# Side-chain swaps in a minibinder for a Trp-rich protein

The target was the TIGR02450 family Trp-rich protein from Synechococcales.

Target sequence: MAWRPARAWTSQRPVAGYRHFELITQGGRGPLRWVELAAVLAPSHRERVLWRELKDPTRWSSGWQSIPESDEDSSTQ

Starting binder: SQKEALRELAVALEFLKFLISVIKKSGKKSNRKTTALFERFEKEMERHLKLRASEEAVERLMRKVRRDRTKFYRRYMARYQ

The two are predicted to dock like this:
Amino acid sequence: MAWRPARAWTSQRPVAGYRHFELITQGGRGPLRWVELAAVLAPSHRERVLWRELKDPTRWSSGWQSIPESDEDSSTQ
Amino acid sequence: SQKEALRELAVALEFLKFLISVIKKSGKKSNRKTTALFERFEKEMERHLKLRASEEAVERLMRKVRRDRTKFYRRYMARYQ
């Protein structure tokens, strides 16, 4: 099965203060294939990301994911 | 343009559905009023898409949605602001 980029993305670390993105367009060929992602909360902010970077789970998760709430630990406070 | 506004509305609707699912899974009692508000926005946004509302009507709705969405998002997902 050929991999295809999802329409929704969550960055593992904030990118310019945003974590949730939508795929707007894509282009390129072979190892230079890329997507353009727009921040959902500020659609004028765009990021260009290579397909290979999207496949790196330490940088990107496909879909919109919730951010873990560490201050809601079950045993503390 | 109207086409662009409706497209942005569709994406905003899908993100709002994501937030509603997150709120419901948390089970927190303080979120019931927010859930009801967001579900009303969801219905209004769906109506605007179905009726192909004007760019002006879409932007009026989106100003309200963005304001309340941002307030919730900051509080609920505050670990990264």

All structures were predicted, and every binding outcome was inferred from them rather than measured.

## Mutant 1

Swapping Tyr73 to Met, Met77 to Trp and Gln81 to Ser gave a better predicted binder. On helix 3, position 73 lost its contacts with target His20 and Leu41, while position 77 moved from target Ser66 and Ile67 to Leu41. Ser81 made no lasting contact. The binder shifted, bringing its Glu8 against target Pro43. No swap could be credited alone, and all three entered the baseline, the best design so far.

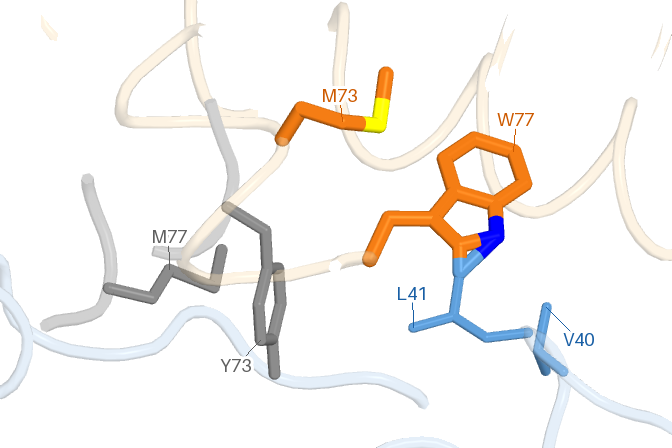
Met77 to Trp and Tyr73 to Met near target Val40 and Leu41, overlaid on the new pose, with old side chains gray, new ones orange and target residues blue. Throughout, dashed lines are the polar contacts of just the one model drawn; only those that persist from model to model count as bonds in the text.

## Mutant 2

Thr35 to Leu with Arg69 to Met made a better predicted binder. Position 35, on helix 2, had no stable target contact either way. Arg69 had none in the baseline, but Met69 settled against target Leu41 as the pose shifted. That nonpolar pairing may have helped, and both swaps were kept.

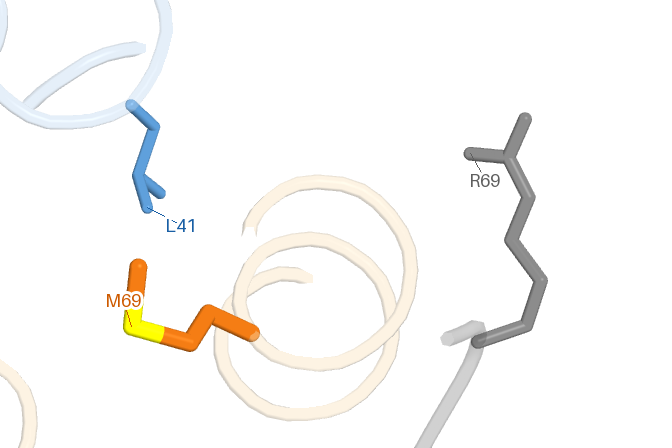
Arg69 to Met beside target Leu41, overlaid on the new pose.

## Mutant 3

With Trp77 to Met and Tyr80 to Phe, the design was a poorer predicted binder. Both old rings had rested on target Ile67; Met77 met Leu41 instead, and Phe80 found no regular partner. The binder shifted, and helix 1 lost contacts, including the salt bridge from Arg7 to target Glu22. The baseline stood.

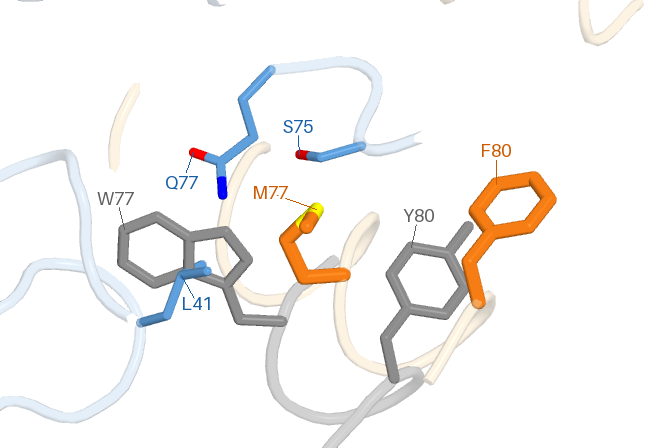
Trp77 to Met and Tyr80 to Phe with target Leu41, Ser75 and Gln77, overlaid on the new pose.

## Mutant 4

Val11 to Lys produced a poorer predicted binder. This helix 1 valine had lain against target Glu22 and Trp64, whereas lysine hydrogen-bonded to target Ser62 in a different pose. A long, charged side chain apparently suited the original site less than a compact, nonpolar one.

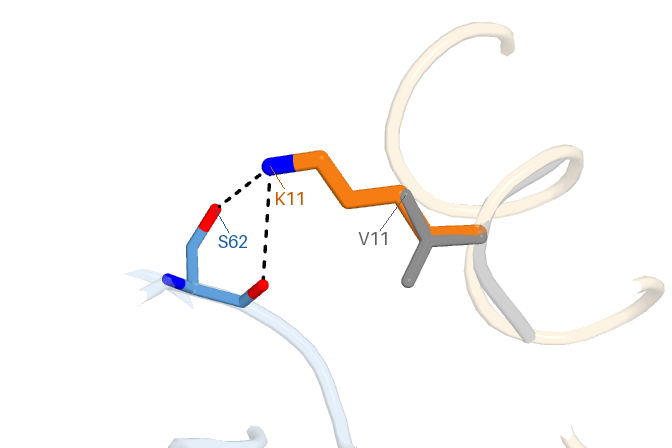
Val11 to Lys with target Ser62, overlaid on the new pose.

## Mutant 5

Glu8 to Arg plus Phe15 to Asn yielded a much poorer predicted binder. Glu8 had touched target Pro43, and Phe15 had covered target His20, Val40 and Trp64. No reliable pose emerged. Trading a broad ring for a small amide was a plausible cause, although the charge reversal could have contributed.

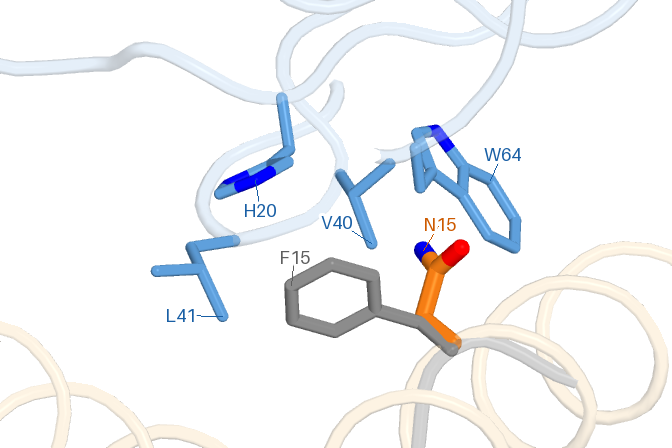
Phe15 to Asn, placed on the earlier pose, with target His20, Val40, Leu41 and Trp64.

## Mutant 6

The mutant combining Phe18 to Val, Arg66 to Val and Tyr80 to Gln was a far poorer predicted binder. Phe18 had contacted target Trp64 and Gln65, Arg66 target Pro43, and Tyr80 target Ile67. The binder could no longer be placed with confidence, perhaps because all three side chains shrank at once.

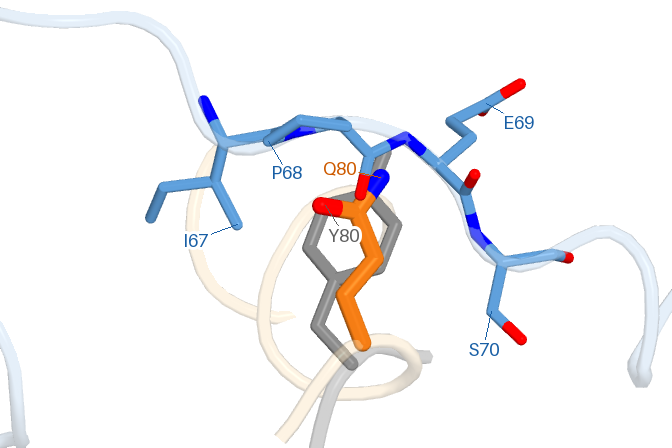
Tyr80 to Gln, placed on the earlier pose, beside target Ile67 through Ser70.

## Mutant 7

Phe15 to Tyr, Phe18 to Glu and Met73 to Leu together made a much poorer predicted binder. Both phenylalanines had leaned on target Trp64, and Met73 on target Leu41. Burying a new hydroxyl and a charge may have been costly, but the pose was too uncertain to tell.

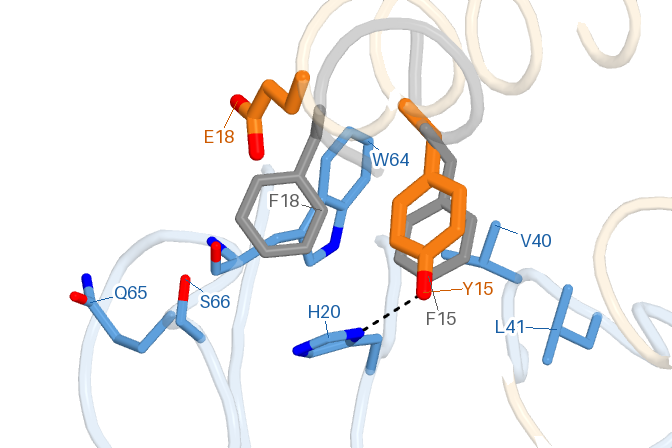
Phe15 to Tyr and Phe18 to Glu near target His20, Val40, Trp64 and Gln65.

## Mutant 8

Ala12 to Leu and Met73 to Tyr led to a better predicted binder. Leu12 only grazed target Val40 and Leu41. Where Met73 had contacted just Leu41, the restored tyrosine packed against target Tyr18, His20 and Leu41. It also hydrogen-bonded to the His20 side chain and the backbone of Arg19 and His20. This network probably explained the gain, although neither swap was isolated. Both joined the baseline.

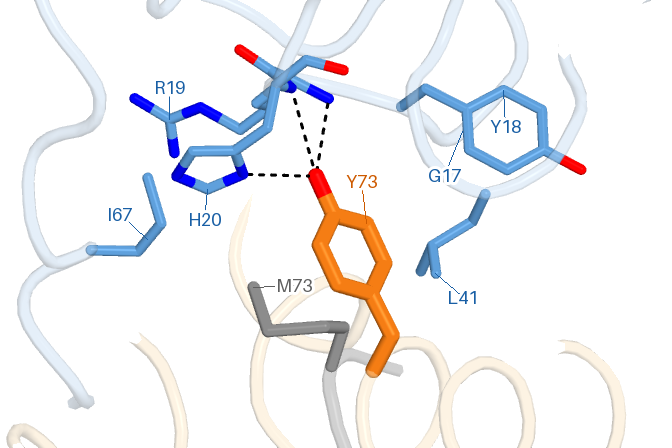
Met73 to Tyr among target Tyr18, Arg19, His20 and Leu41.

## Mutant 9

Pairing Leu12 to Phe with Phe15 to Tyr left a far poorer predicted binder. Phe12 packed against target Val40, and Tyr15 kept the old ring's contacts while adding a hydrogen bond to target His20. Binder Tyr73, however, lost its hold on His20, suggesting that the two tyrosines competed for one partner.

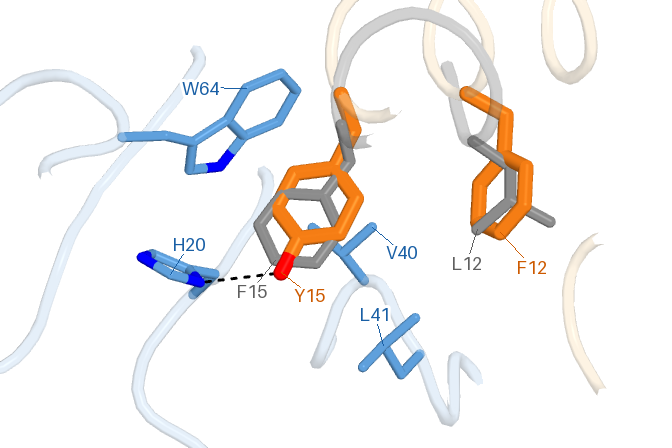
Phe15 to Tyr and Leu12 to Phe with target His20, Val40, Leu41 and Trp64.

## Mutant 10

Met69 to Phe alone gave a much poorer predicted binder. Both side chains lay against target Leu41, so the contacts did not explain the drop. A rigid ring may have fitted less easily than flexible methionine.

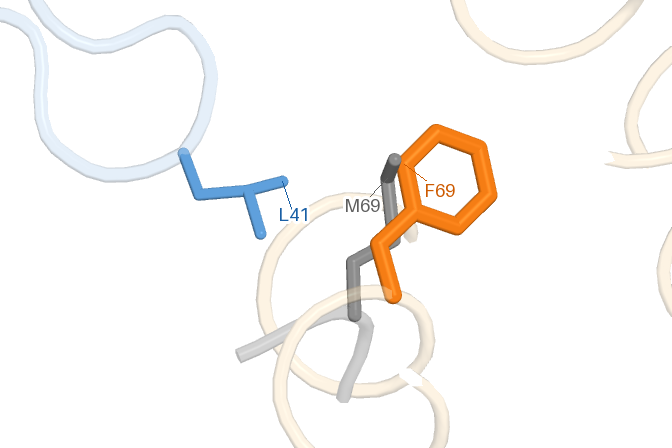
Met69 to Phe beside target Leu41.

## Mutant 11

When Arg66 to Trp accompanied Met69 to Phe, the result was a far poorer predicted binder than the baseline. Position 66 gained a hydrogen bond to the backbone of target Leu41 but lost Pro43, while position 69 stayed on Leu41. The new bond evidently could not offset Phe69.

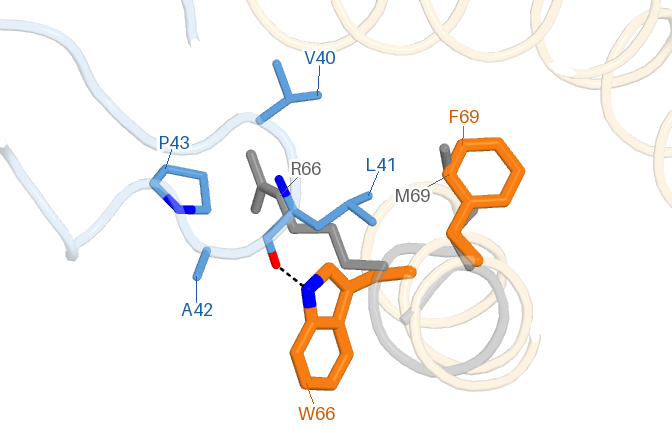
Arg66 to Trp and Met69 to Phe along target Val40 through Pro43.

## Mutant 12

Phe15 to Thr with Phe18 to Ala made a much poorer predicted binder. The two rings had spanned target His20, Val40, Leu41, Trp64 and Gln65. No dependable pose remained, presumably because small side chains could not cover that surface.

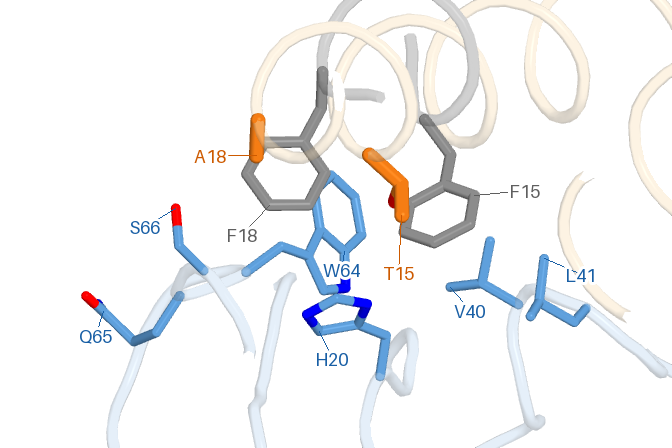
Phe15 to Thr and Phe18 to Ala with target His20, Val40, Leu41, Trp64 and Gln65.

## Mutant 13

Swapping Phe18 to Ile and Val22 to Arg produced a poorer predicted binder. Ile18 retained target Trp64 but lost Gln65, possibly for lack of reach. Arg22, like valine, only brushed target Ser66, and binder Lys28 lost its salt bridge to target Glu69.

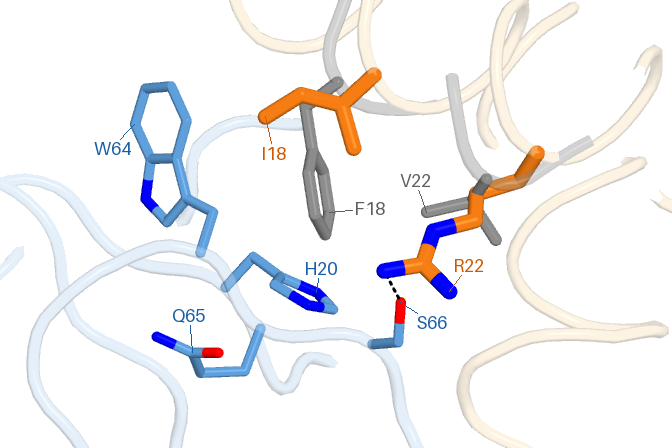
Phe18 to Ile and Val22 to Arg near target His20, Trp64, Gln65 and Ser66.

## Mutant 14

After Thr70 to Leu, the design was a comparable predicted binder. Leucine turned a glancing contact with target Leu41 into packing. Elsewhere, gains at target Pro14 and Pro68 may have been offset by the loss of binder Trp77's contact with His20 and binder Lys28's salt bridge. The swap was not kept.

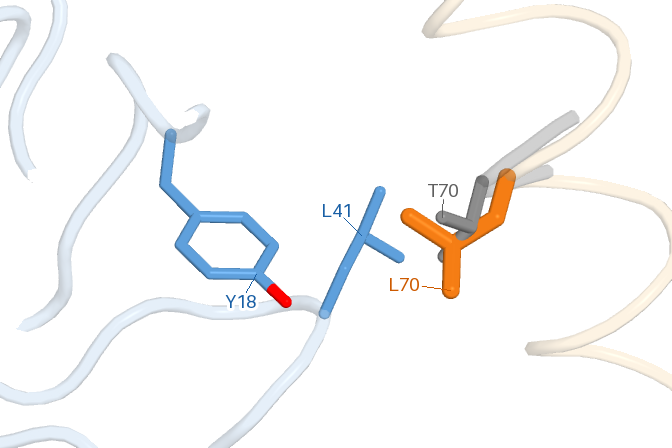
Thr70 to Leu with target Tyr18 and Leu41.

## Mutant 15

Arg66 to Asn, Tyr73 to Lys and Tyr80 to Ile resulted in a far poorer predicted binder. In a shifted pose, Lys73 still reached target His20 and Leu41 but lacked tyrosine's backbone hydrogen bonds and broader packing. Position 66 lost target Pro43, and position 80 its hydrogen bond to target Ser70. Any of these losses could have mattered.

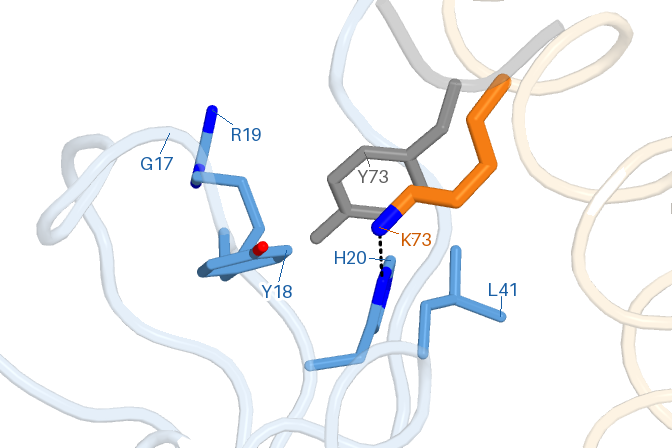
Tyr73 to Lys among target Tyr18, Arg19, His20 and Leu41.

## Mutant 16

Trp77 to Met by itself made a better predicted binder and was kept. Tryptophan had contacted target His20 and Ile67; methionine retained Ile67 and reached Pro14 and Arg19, perhaps helped by its flexibility. Binder Arg79 gained a salt bridge to target Glu69, while Val11 left target Trp64. The same swap had fared differently in mutant 3, where it came with Phe80 and an earlier baseline.

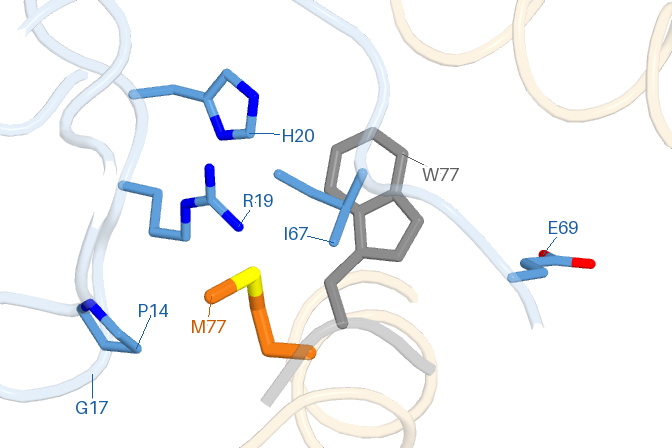
Trp77 to Met with target Pro14, Arg19, His20 and Ile67.

## Mutant 17

Changing Phe15 to Leu gave a much poorer predicted binder. Leucine kept target His20, Val40 and Leu41 but missed Trp64, and both salt bridges to target Glu69 disappeared. New contacts from binder Arg66 and Tyr80 did not compensate. Position 15 seemed to need the ring's reach as well as its nonpolar character.

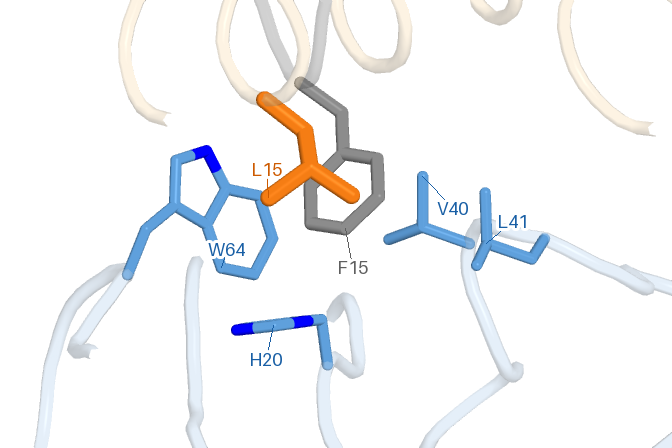
Phe15 to Leu with target His20, Val40, Leu41 and Trp64.

## What the target wants from a binder

Mutant 16 was the best overall and a far better predicted binder than the start. It carried Ala12 to Leu, Thr35 to Leu, Arg69 to Met and Gln81 to Ser, with Tyr73 and Met77 restored.

Final binder: SQKEALRELAVLLEFLKFLISVIKKSGKKSNRKTLALFERFEKEMERHLKLRASEEAVERLMRKVRRDMTKFYRRYMARYS

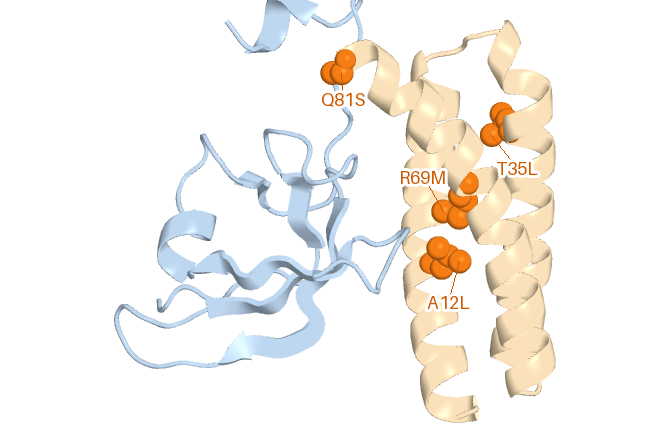
The final complex, with the target pale blue, the binder pale orange and side chains that differ from the start as orange spheres.

On binder helix 1, the predictions favored phenylalanines at 15 and 18 over target His20 and Trp64, with a compact valine at 11 beside target Glu22. On helix 3, they favored tyrosine at 73, bonding to target Arg19 and His20, and flexible methionines at 69 and 77, against target Leu41 and Ile67 respectively. Binder Arg66 rested on target Pro43, Tyr76 and Tyr80 met target Ile67, and Lys28 and Arg79 paired with target Glu69.

Single swaps argued against lysine at 11, leucine at 15 and phenylalanine at 69. Combined swaps, less decisively, argued against small or polar residues at 15 and 18, and against a hydroxyl at 15 that could compete with Tyr73 for target His20.